Researcher: One lysine stands out at this site: it sits on a helix and faces a cluster of acids from the antibody. The target is a GntR-family regulatory protein from Streptomyces, possibly a single domain of it. Its sequence is: MVWRAYLVQVIEFAPDRPRWRQVADVIRQRIADGTYQPGTRVPSVVEMLEEFGIATTTGQKVHRGLRSEGLIYTESGMGSFVSRNAAEILKAAARSSDGS
The starting binder, an antibody Fv with a heavy chain (HC) and a light chain (LC), is: VH: QVQLVQSGAEVKKPGASVKVSCKASGYTFISKESNWVRQAPGQGLEWMGWIDSDDDDTNYAQKVQGRVTMTADTSTSTAYMDLRSLRSDDTAVYYCAREVVGRGVKYGSGFTVWGQGTTVTVSS VL: DIVMTQTPLSLSVTPGQPASISCKSSQSLLYDEDTSLLYWYLQKPGQPPQLLIYEVSNRASGVPDRFSGSGSGTDFTLKISRVEAEDVGIYYCMQLLEPPVTFGQGTKVEIK

Backbone model:
């Protein structure tokens, strides 16, 4: 029965937003609170499949979204990593949403 | 375990449409993306497209673009592939395929679960 | 579109002998640091395809250890160390790096 526990989805998704965006929000929050430090690795697509229960192609959407925000960068053969200026980007984004 | 059960065989004339269904059991351990792959007699596998039921994002292979519509009904865990303006070269077995997901068990990634296939025959 | 080319297209193997199948992609399948998004399937006679190997070298659940995958970038290989009667069928490589999802032409493996 042990293997059944490994198939349980680990987060409950809101039905009114795409799952890739909700996973991106979790990773963004972990960057903001220092769980993922600048220059450290963020979850791979395999790790996101396991932790968040999302398909490989959905995990690719997460990475593209975070990369397009400048929050992560990719080093070929090594992975995706938190950008050095991620905290500045997040502070700027927070000021913009407060103004809306 | 997760199973994908497809609708039964169809015989159609050129110009008609066909709608194939694919019902998943064990939905909570399976991705929201449903893929459709077909195989003409004696031929290889040809990906037709996907539908992500999470945001209705679709991507269709160029060969069937404009003739195919893929939809999903999350309340019944069923995906659908509707192929219109059928030609004789659409004769094939049509498979649905999905990715099993979940924490801590390496089921694999990619198309880890396949339906049994639906034979569609298009003849005059 | 990423073209997947398999060689050979057909193999006739004496039981207990090794088999090797090559898959070559028209562009690199590497996705960030993880691995190449390259997959192997077996379609036994009268059955839907079944996953053998995911992400180049990982055996899917229940796949015997006589199956192994290797390669990187654009060149990939599936090996069967000792072919058994239950291994007959058509083997396909597939890429999941970007749509359209594409398969190799297939390699038919038969017993002599």
């Amino acid at each position: 029965m042990v293997w059944r526990a490994y198939l349980v989805q680990v987060i409950e998704f809101a039905p009114d937003r795409p799952r890739w965006r909700q996973v991106a929000d979790v990773i963004r929050q972990r960057i903001a609170d220092g769980t993922y430090q600048p220059g450290t690795r963020v979850p791979s697509v395999v790790e996101m499949l396991e932790e968040f229960g999302i398909a490989t192609t959905t995990g690719q959407k997460v990475h593209r979204g975070l990369r397009s925000e400048g929050l992560i960068y990719t080093e070929s053969g090594m992975g995706s990593f938190v950008s050095r200026n991620a905290a500045e980007i997040l502070k700027a984004a927070a000021r913009s949403s407060d103004g809306s | 375990q997760v199973q994908l059960v497809q609708s039964g065989a169809e015989v159609k004339k050129p110009g008609a449409s066909v709608k194939v269904s694919c019902k998943a059991s064990g939905y909570t351990f399976i991705s929201k993306e449903s893929n459709w792959v077909r195989q003409a007699p004696g031929q290889g596998l040809e990906w037709m497209g996907w539908i992500d039921s999470d945001d209705d994002d679709t991507n269709y292979a160029q060969k069937v673009q404009g003739r195919v519509t893929m939809t999903a009904d999350t309340s019944t865990s069923t995906a659908y592939m509707d192929l219109r303006s059928l030609r004789s070269d659409d004769t094939a077995v049509y498979y649905c395929a999905r990715e099993v997901v979940g924490r801590g068990v390496k089921y694999g990634s990619g198309f880890t679960v396949w339906g049994q296939g639906t034979t569609v025959t298009v003849s005059s | 579109d990423i073209v997947m080319t398999q060689t050979p297209l057909s193999l006739s193997v004496t039981p207990g002998q090794p088999a090797s199948i090559s898959c070559k992609s028209s562009q690199s399948l590497l996705y960030d640091e993880d691995t190449s998004l390259l997959y192997w399937y077996l379609q036994k006679p009268g059955q839907p395809p079944q996953l053998l190997i995911y992400e180049v070298s990982n055996r899917a659940s229940g796949v015997p250890d006589r199956f192994s995958g290797s390669g990187s970038g654009t060149d990939f290989t599936l090996k069967i160390s000792r072919v058994e009667a239950e291994d007959v069928g058509i083997y396909y490589c597939m890429q999941l790096l970007e749509p359209p999802v594409t398969f190799g032409q297939g390699t038919k493996v038969e017993i002599k």
Which lysine is it, and what surrounds it?

Modeller: It is the target's K61. In the starting model, HC D52, D55 and D57 all form salt bridges with it. Nearby, HC E33 and E99 hydrogen-bond to the target's threonines T56 to T58, while HC V101 sits against L49, G53 and I54. LC Y31 reaches V45, Q60 and H63. Numbers simply run along each chain, not in an antibody scheme. Every structure and every outcome we discuss is computed by a prediction model; no assay has measured any of it.

Researcher: The first round has one mutation, HC E33->D. What does the glutamate do beforehand?

Modeller: HC E33 hydrogen-bonds to target T57 and T58. With aspartate there, the design performs on a par with the baseline in silico, so the baseline stays as it was. D33 keeps the hydrogen bond to T57 but not the one to T58. The acid is the same but one carbon shorter, which probably explains the lost reach.

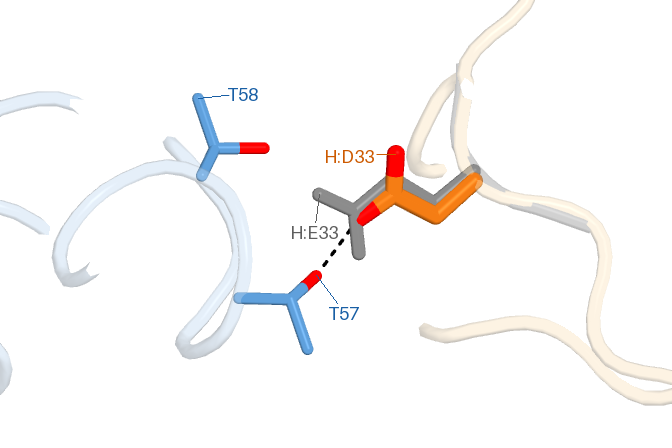
HC E33->D near target T57 and T58, with the old side chain in gray, the new one in orange and the target's residues in blue; the old binder is laid onto the new pose. Each close-up shows one of several predicted models, with close polar atoms joined by dashes; the text counts only contacts that most of the models share.

Researcher: Next is HC R103->T, again alone. Where does that arginine sit?

Modeller: It is in CDR-H3, lying against target V10. Swapping it for threonine leaves the in silico ranking about level, and the baseline is unchanged. T103 only grazes L7. A long charged side chain resting on a valine probably adds little here, so a small one can replace it.

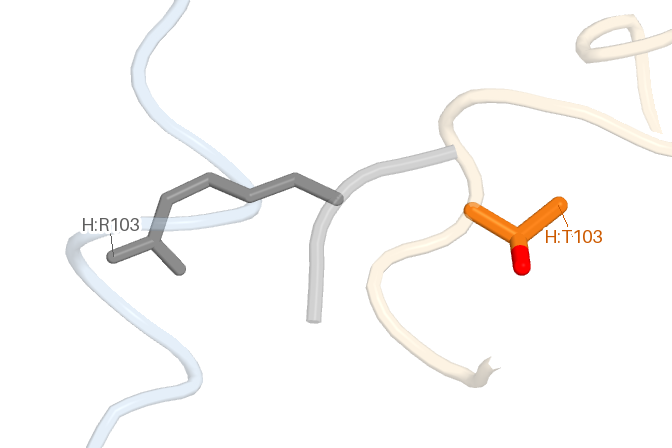
HC R103->T, with the old binder laid onto the new pose; no target residue is close enough to be drawn.

Researcher: This round pairs two mutations, HC S31->W and HC V101->Y. Both put a large aromatic where a smaller residue was.

Modeller: Beforehand, S31 rests on target A55, and V101 fills in against L49, G53 and I54. The pair underperforms the baseline in silico, so it is set aside. The model can't place either new side chain reliably, so there are no new contacts to interpret. Bulk may be the trouble, but the two mutations can't be separated.

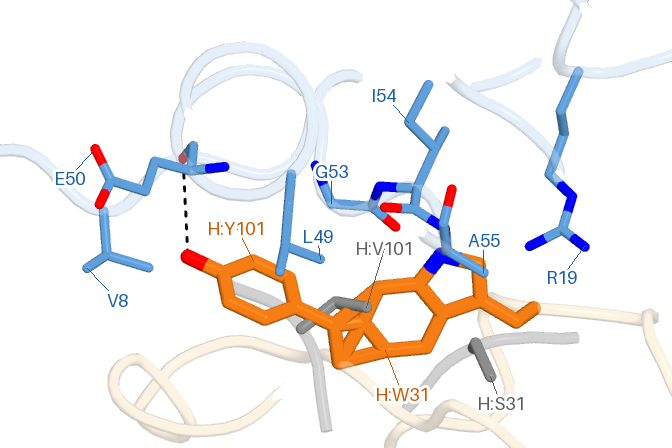
HC S31->W and V101->Y near target V8, R19, L49, E50, G53, I54 and A55.

Researcher: Now HC D57->Q with HC E99->L. One touches the lysine, doesn't it?

Modeller: Yes, D57 has a salt bridge with target K61. E99 sits against A55 and hydrogen-bonds to T56, at both its side chain and its backbone. This double mutant underperforms by a wide margin in silico, and the baseline holds. Again the model gives no dependable placement for the new residues. Both mutations remove a negative charge, and leucine can't hydrogen-bond through its side chain, so lost polar contacts are a likely cause. How much each mutation contributes is unknown.

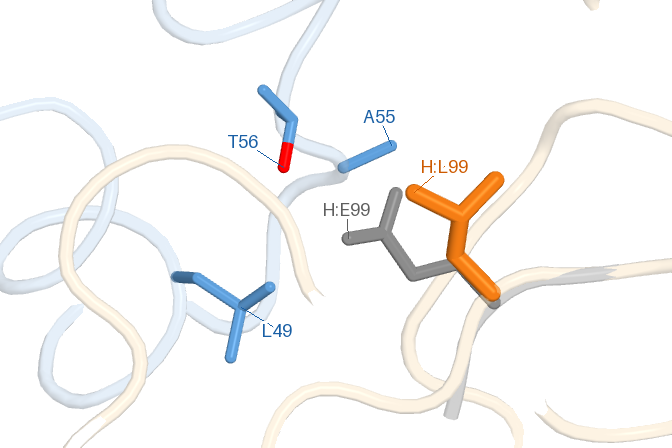
HC E99->L near target L49, A55 and T56, with the variant laid onto the earlier design's pose.

Researcher: On to the light chain, with LC Y31->E by itself. The tyrosine has several partners, I think.

Modeller: It lies against target V45, Q60 and H63, and hydrogen-bonds to H63. The glutamate version outperforms the baseline by a wide margin in silico and becomes the new baseline. E31 now rests on S44 and V45, and its side chain hydrogen-bonds to the backbone of V45. The whole pose shifts too: LC D32 gains a salt bridge with R41, and HC E33 trades its hydrogen bond to T57 for one to the backbone of T58. Glutamate's small, polar side chain may suit this stretch better than a bulky ring, though the shift makes it hard to credit any single contact.

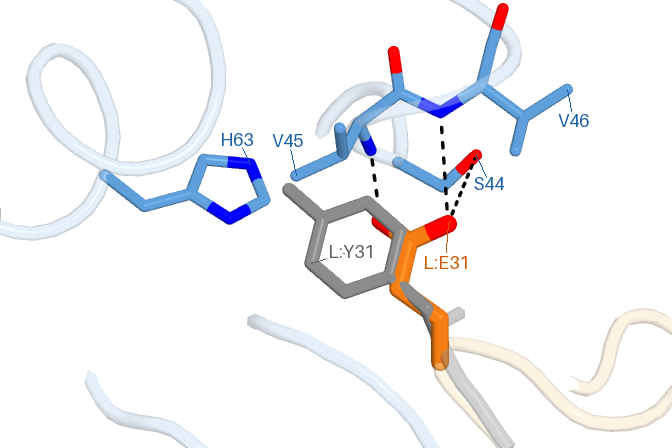
LC Y31->E near target S44, V45, V46 and H63, with the old binder laid onto the new pose.

Researcher: From that baseline, the next round combines HC I30->T and LC E33->P. What are those two touching?

Modeller: I30 has no steady contact with the target. LC E33, which had a salt bridge with R41 in the starting model, now only grazes G77 and M78. Together the mutations outperform the baseline in silico, so both are carried forward. T30 still finds no steady partner, while P33 lies against M78. Elsewhere, HC V101 regains G53 and HC K106 rests on E50, but HC W50 loses T57. Nonpolar proline is a plausible match for methionine, yet the gain belongs to the pair.

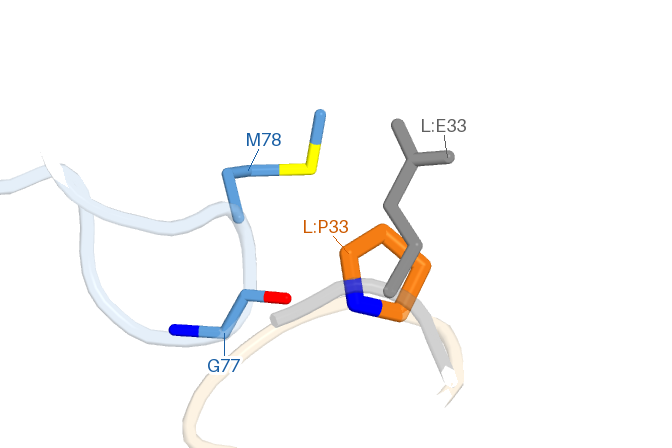
LC E33->P near target G77 and M78.

Researcher: Then LC V101->Y, a single mutation in CDR-L3. Does the valine do anything?

Modeller: Nothing steady against the target. With tyrosine in its place, the design outperforms the baseline in silico, and Y101 is kept. The new side chain sits against T57 and hydrogen-bonds to Q60. Tyrosine offers both a ring and a hydroxyl, so it can probably serve a threonine and a glutamine at once, where valine served neither.

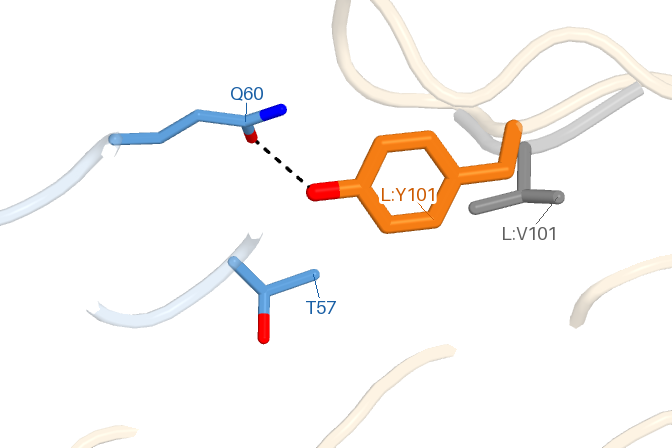
LC V101->Y near target T57 and Q60.

Researcher: The following round has HC S109->G and LC L30->V, both modest reductions in size.

Modeller: S109 just brushes target L49 and T56, and L30 rests on G77. In silico the pair neither outperforms nor underperforms the baseline, which stays put. G109 and V30 keep those same neighbours. Around them, LC D32 picks up S44 and HC E99 hydrogen-bonds to the backbone of T57, while LC E31 loses a backbone contact with G79 and LC P33 leaves M78. These gains and losses may roughly cancel.

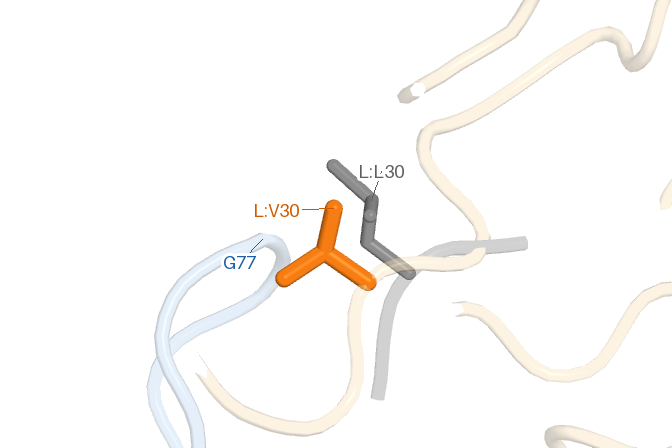
LC L30->V near target G77.

Researcher: LC L30->V appears again, now with HC K32->S. That lysine sits near a positive charge, as I recall.

Modeller: It does: HC K32 lies along target R19, despite the like charges. LC L30 is on G77 as before. This pair also comes out about even with the baseline in silico, so nothing is carried forward. S32 only grazes A55, and V30 stays on G77. Losing K32 removes a repulsion but also the contact with R19, which might be why the prediction hardly moves.

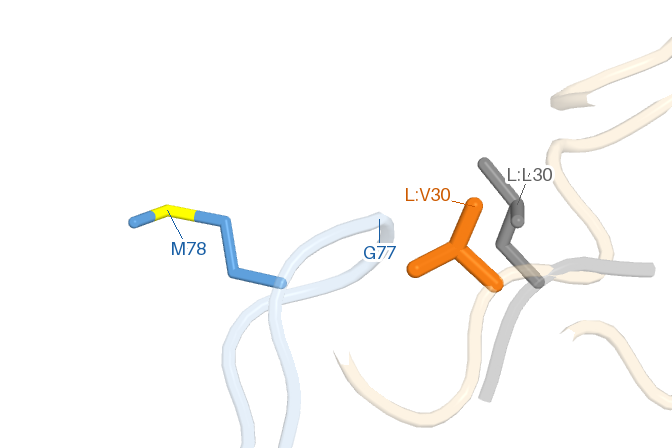
LC L30->V near target G77 and M78.

Researcher: What about HC S53->T together with HC S109->G?

Modeller: S53 has no steady contact with the target, and S109 still brushes L49 and T56. The result is level with the baseline in silico, and the baseline remains. T53 finds no partner either, and G109 stays where the serine was. That fits two positions that do little at the interface.

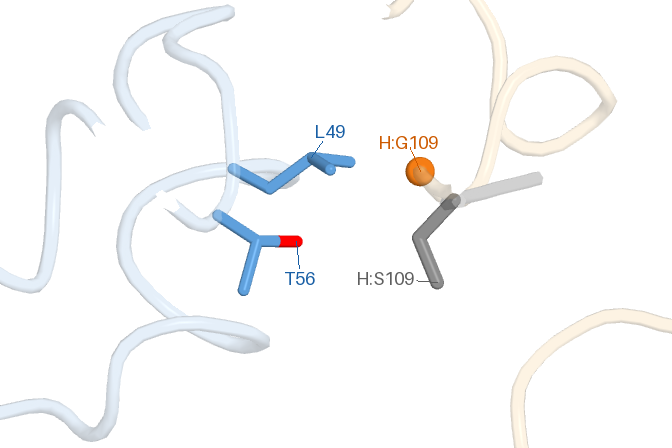
HC S109->G near target L49 and T56.

Researcher: Next, HC F29->W with HC D54->R. The second reverses a charge.

Modeller: F29 makes no steady contact. D54 rests on target P18, and its side chain hydrogen-bonds to the backbone of R19. The double mutant falls far short of the baseline in silico and is dropped. R54 now sits close to R19, positive beside positive, and HC K32 loses its contact with R19. Repulsion is the likeliest reason, although F29->W was never tried alone.

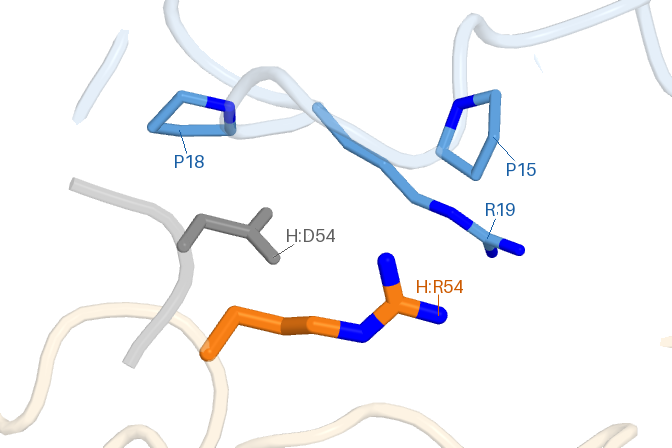
HC D54->R near target P15, P18 and R19.

Researcher: Three mutations come at once this time: HC S53->T, LC L30->V and LC P99->T.

Modeller: S53 is free of the target, L30 rests on G77, and P99 grazes Q60. In silico the trio ties with the baseline, which is kept. T53 remains without a contact, V30 stays on G77, and T99 no longer meets Q60 steadily. The proline's light touch was probably worth little.

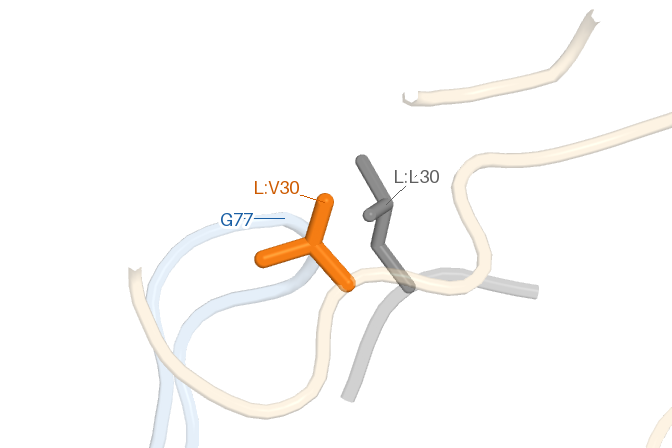
LC L30->V near target G77.

Researcher: Back to the lysine, then: HC D52->Q, paired with LC P33->L.

Modeller: D52 has its salt bridge with target K61, and P33 lies against M78. This pair underperforms the baseline in silico, so D52 and P33 both stay. Q52 hydrogen-bonds to T57 and K61, and L33 still rests on M78. Glutamine is neutral, so the ionic attraction to K61 is gone, and a hydrogen bond may not make up for it. Leucine's share in the result can't be ruled out.

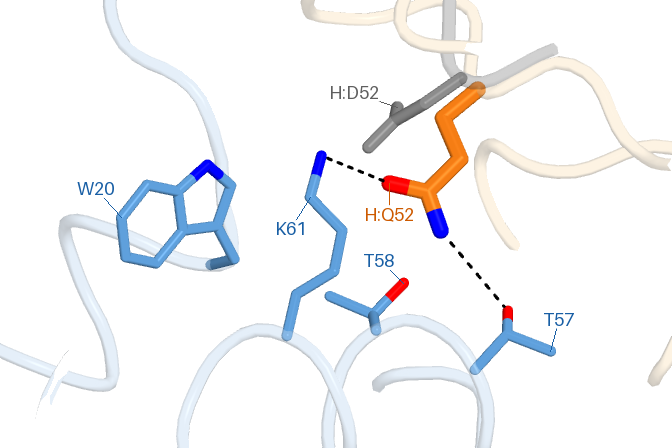
HC D52->Q near target W20, T57, T58 and K61.

Researcher: And LC Y101->N, alone? That revisits the tyrosine from CDR-L3.

Modeller: Y101 sits against T57 and hydrogen-bonds to Q60. The asparagine design underperforms the baseline in silico, so the tyrosine stays. N101 makes no steady contact with the target. Asparagine is polar but shorter and has no ring, so it probably can't replace what tyrosine does here.

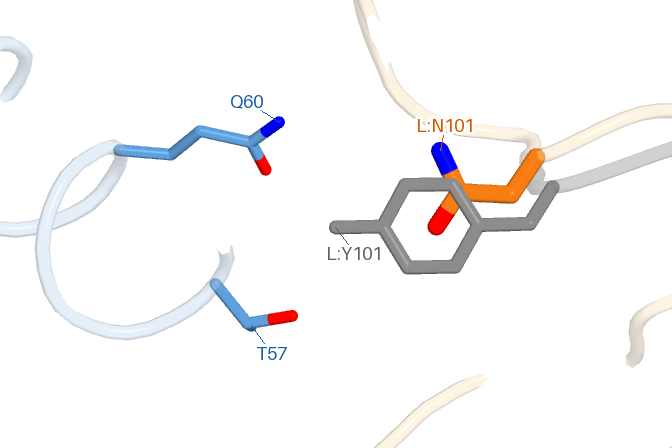
LC Y101->N near target T57 and Q60.

Researcher: Now a light-chain trio: LC L30->V, S36->G and L96->Y.

Modeller: L30 rests on target G77, S36 touches nothing steadily, and L96 hydrogen-bonds to Q60 through its backbone. The trio outperforms the baseline in silico and replaces it. V30 remains on G77 and G36 has no contact. Y96 keeps the backbone hydrogen bond and adds a contact with T56, where its larger ring probably offers more surface. HC W50 also reaches T57, and LC D32 hydrogen-bonds to S44. L30->V changed little in its earlier combinations, but the three were not separated here.

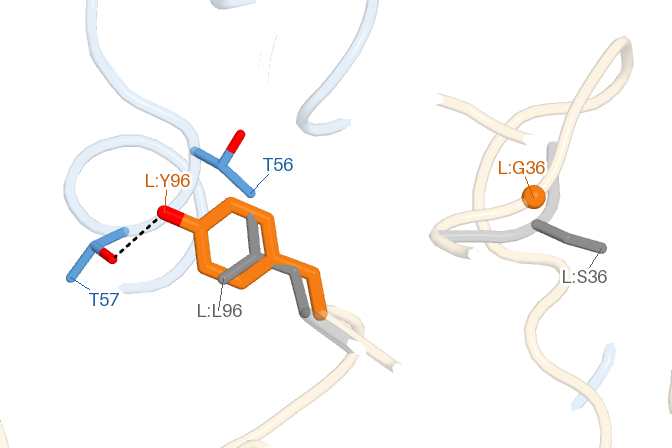
LC L96->Y and S36->G near target T56 and T57.

Researcher: So which design is the overall best?

Modeller: This one. It outperforms the start by a wide margin in silico, and its interface is predicted with confidence. The full sequence is: VH: QVQLVQSGAEVKKPGASVKVSCKASGYTFTSKESNWVRQAPGQGLEWMGWIDSDDDDTNYAQKVQGRVTMTADTSTSTAYMDLRSLRSDDTAVYYCAREVVGRGVKYGSGFTVWGQGTTVTVSS VL: DIVMTQTPLSLSVTPGQPASISCKSSQSLVEDPDTGLLYWYLQKPGQPPQLLIYEVSNRASGVPDRFSGSGSGTDFTLKISRVEAEDVGIYYCMQYLEPPYTFGQGTKVEIK

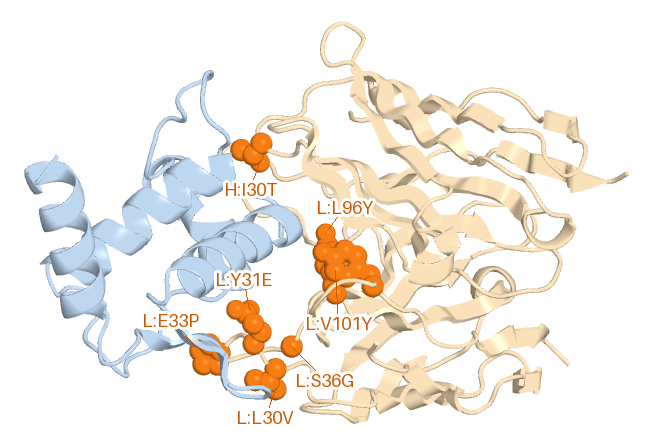
The whole final complex, with the target in pale blue, the binder in pale orange and the side chains that differ from the start as orange spheres.

Researcher: What does this target want from a binder, then?

Modeller: The predictions favor acids around K61. HC D52, D55 and D57 all keep salt bridges with it, and neutral glutamine at 52 or 57 appeared only in pairs that underperformed. An acid at HC 33 suits T57 and T58, and aspartate serves about as well as glutamate. HC E99 gives T56 a polar partner, though its leucine swap was tested only alongside D57->Q.

Near R19, keep HC D54 and avoid adding positive charge, with the caveat that D54->R came with another mutation. HC V101 suits the surface around L49 and G53; tyrosine there was tried only in a losing pair.

On the light chain, the clearest lessons come from single mutations: glutamate over tyrosine at 31, beside S44 and V45, and tyrosine over valine or asparagine at 101, beside T57 and Q60. Tyrosine at 96 and proline at 33 are promising, but each arrived with other changes. Small swaps at HC 53 and 109 or LC 30 moved the prediction little, so they are poor places to look for large gains.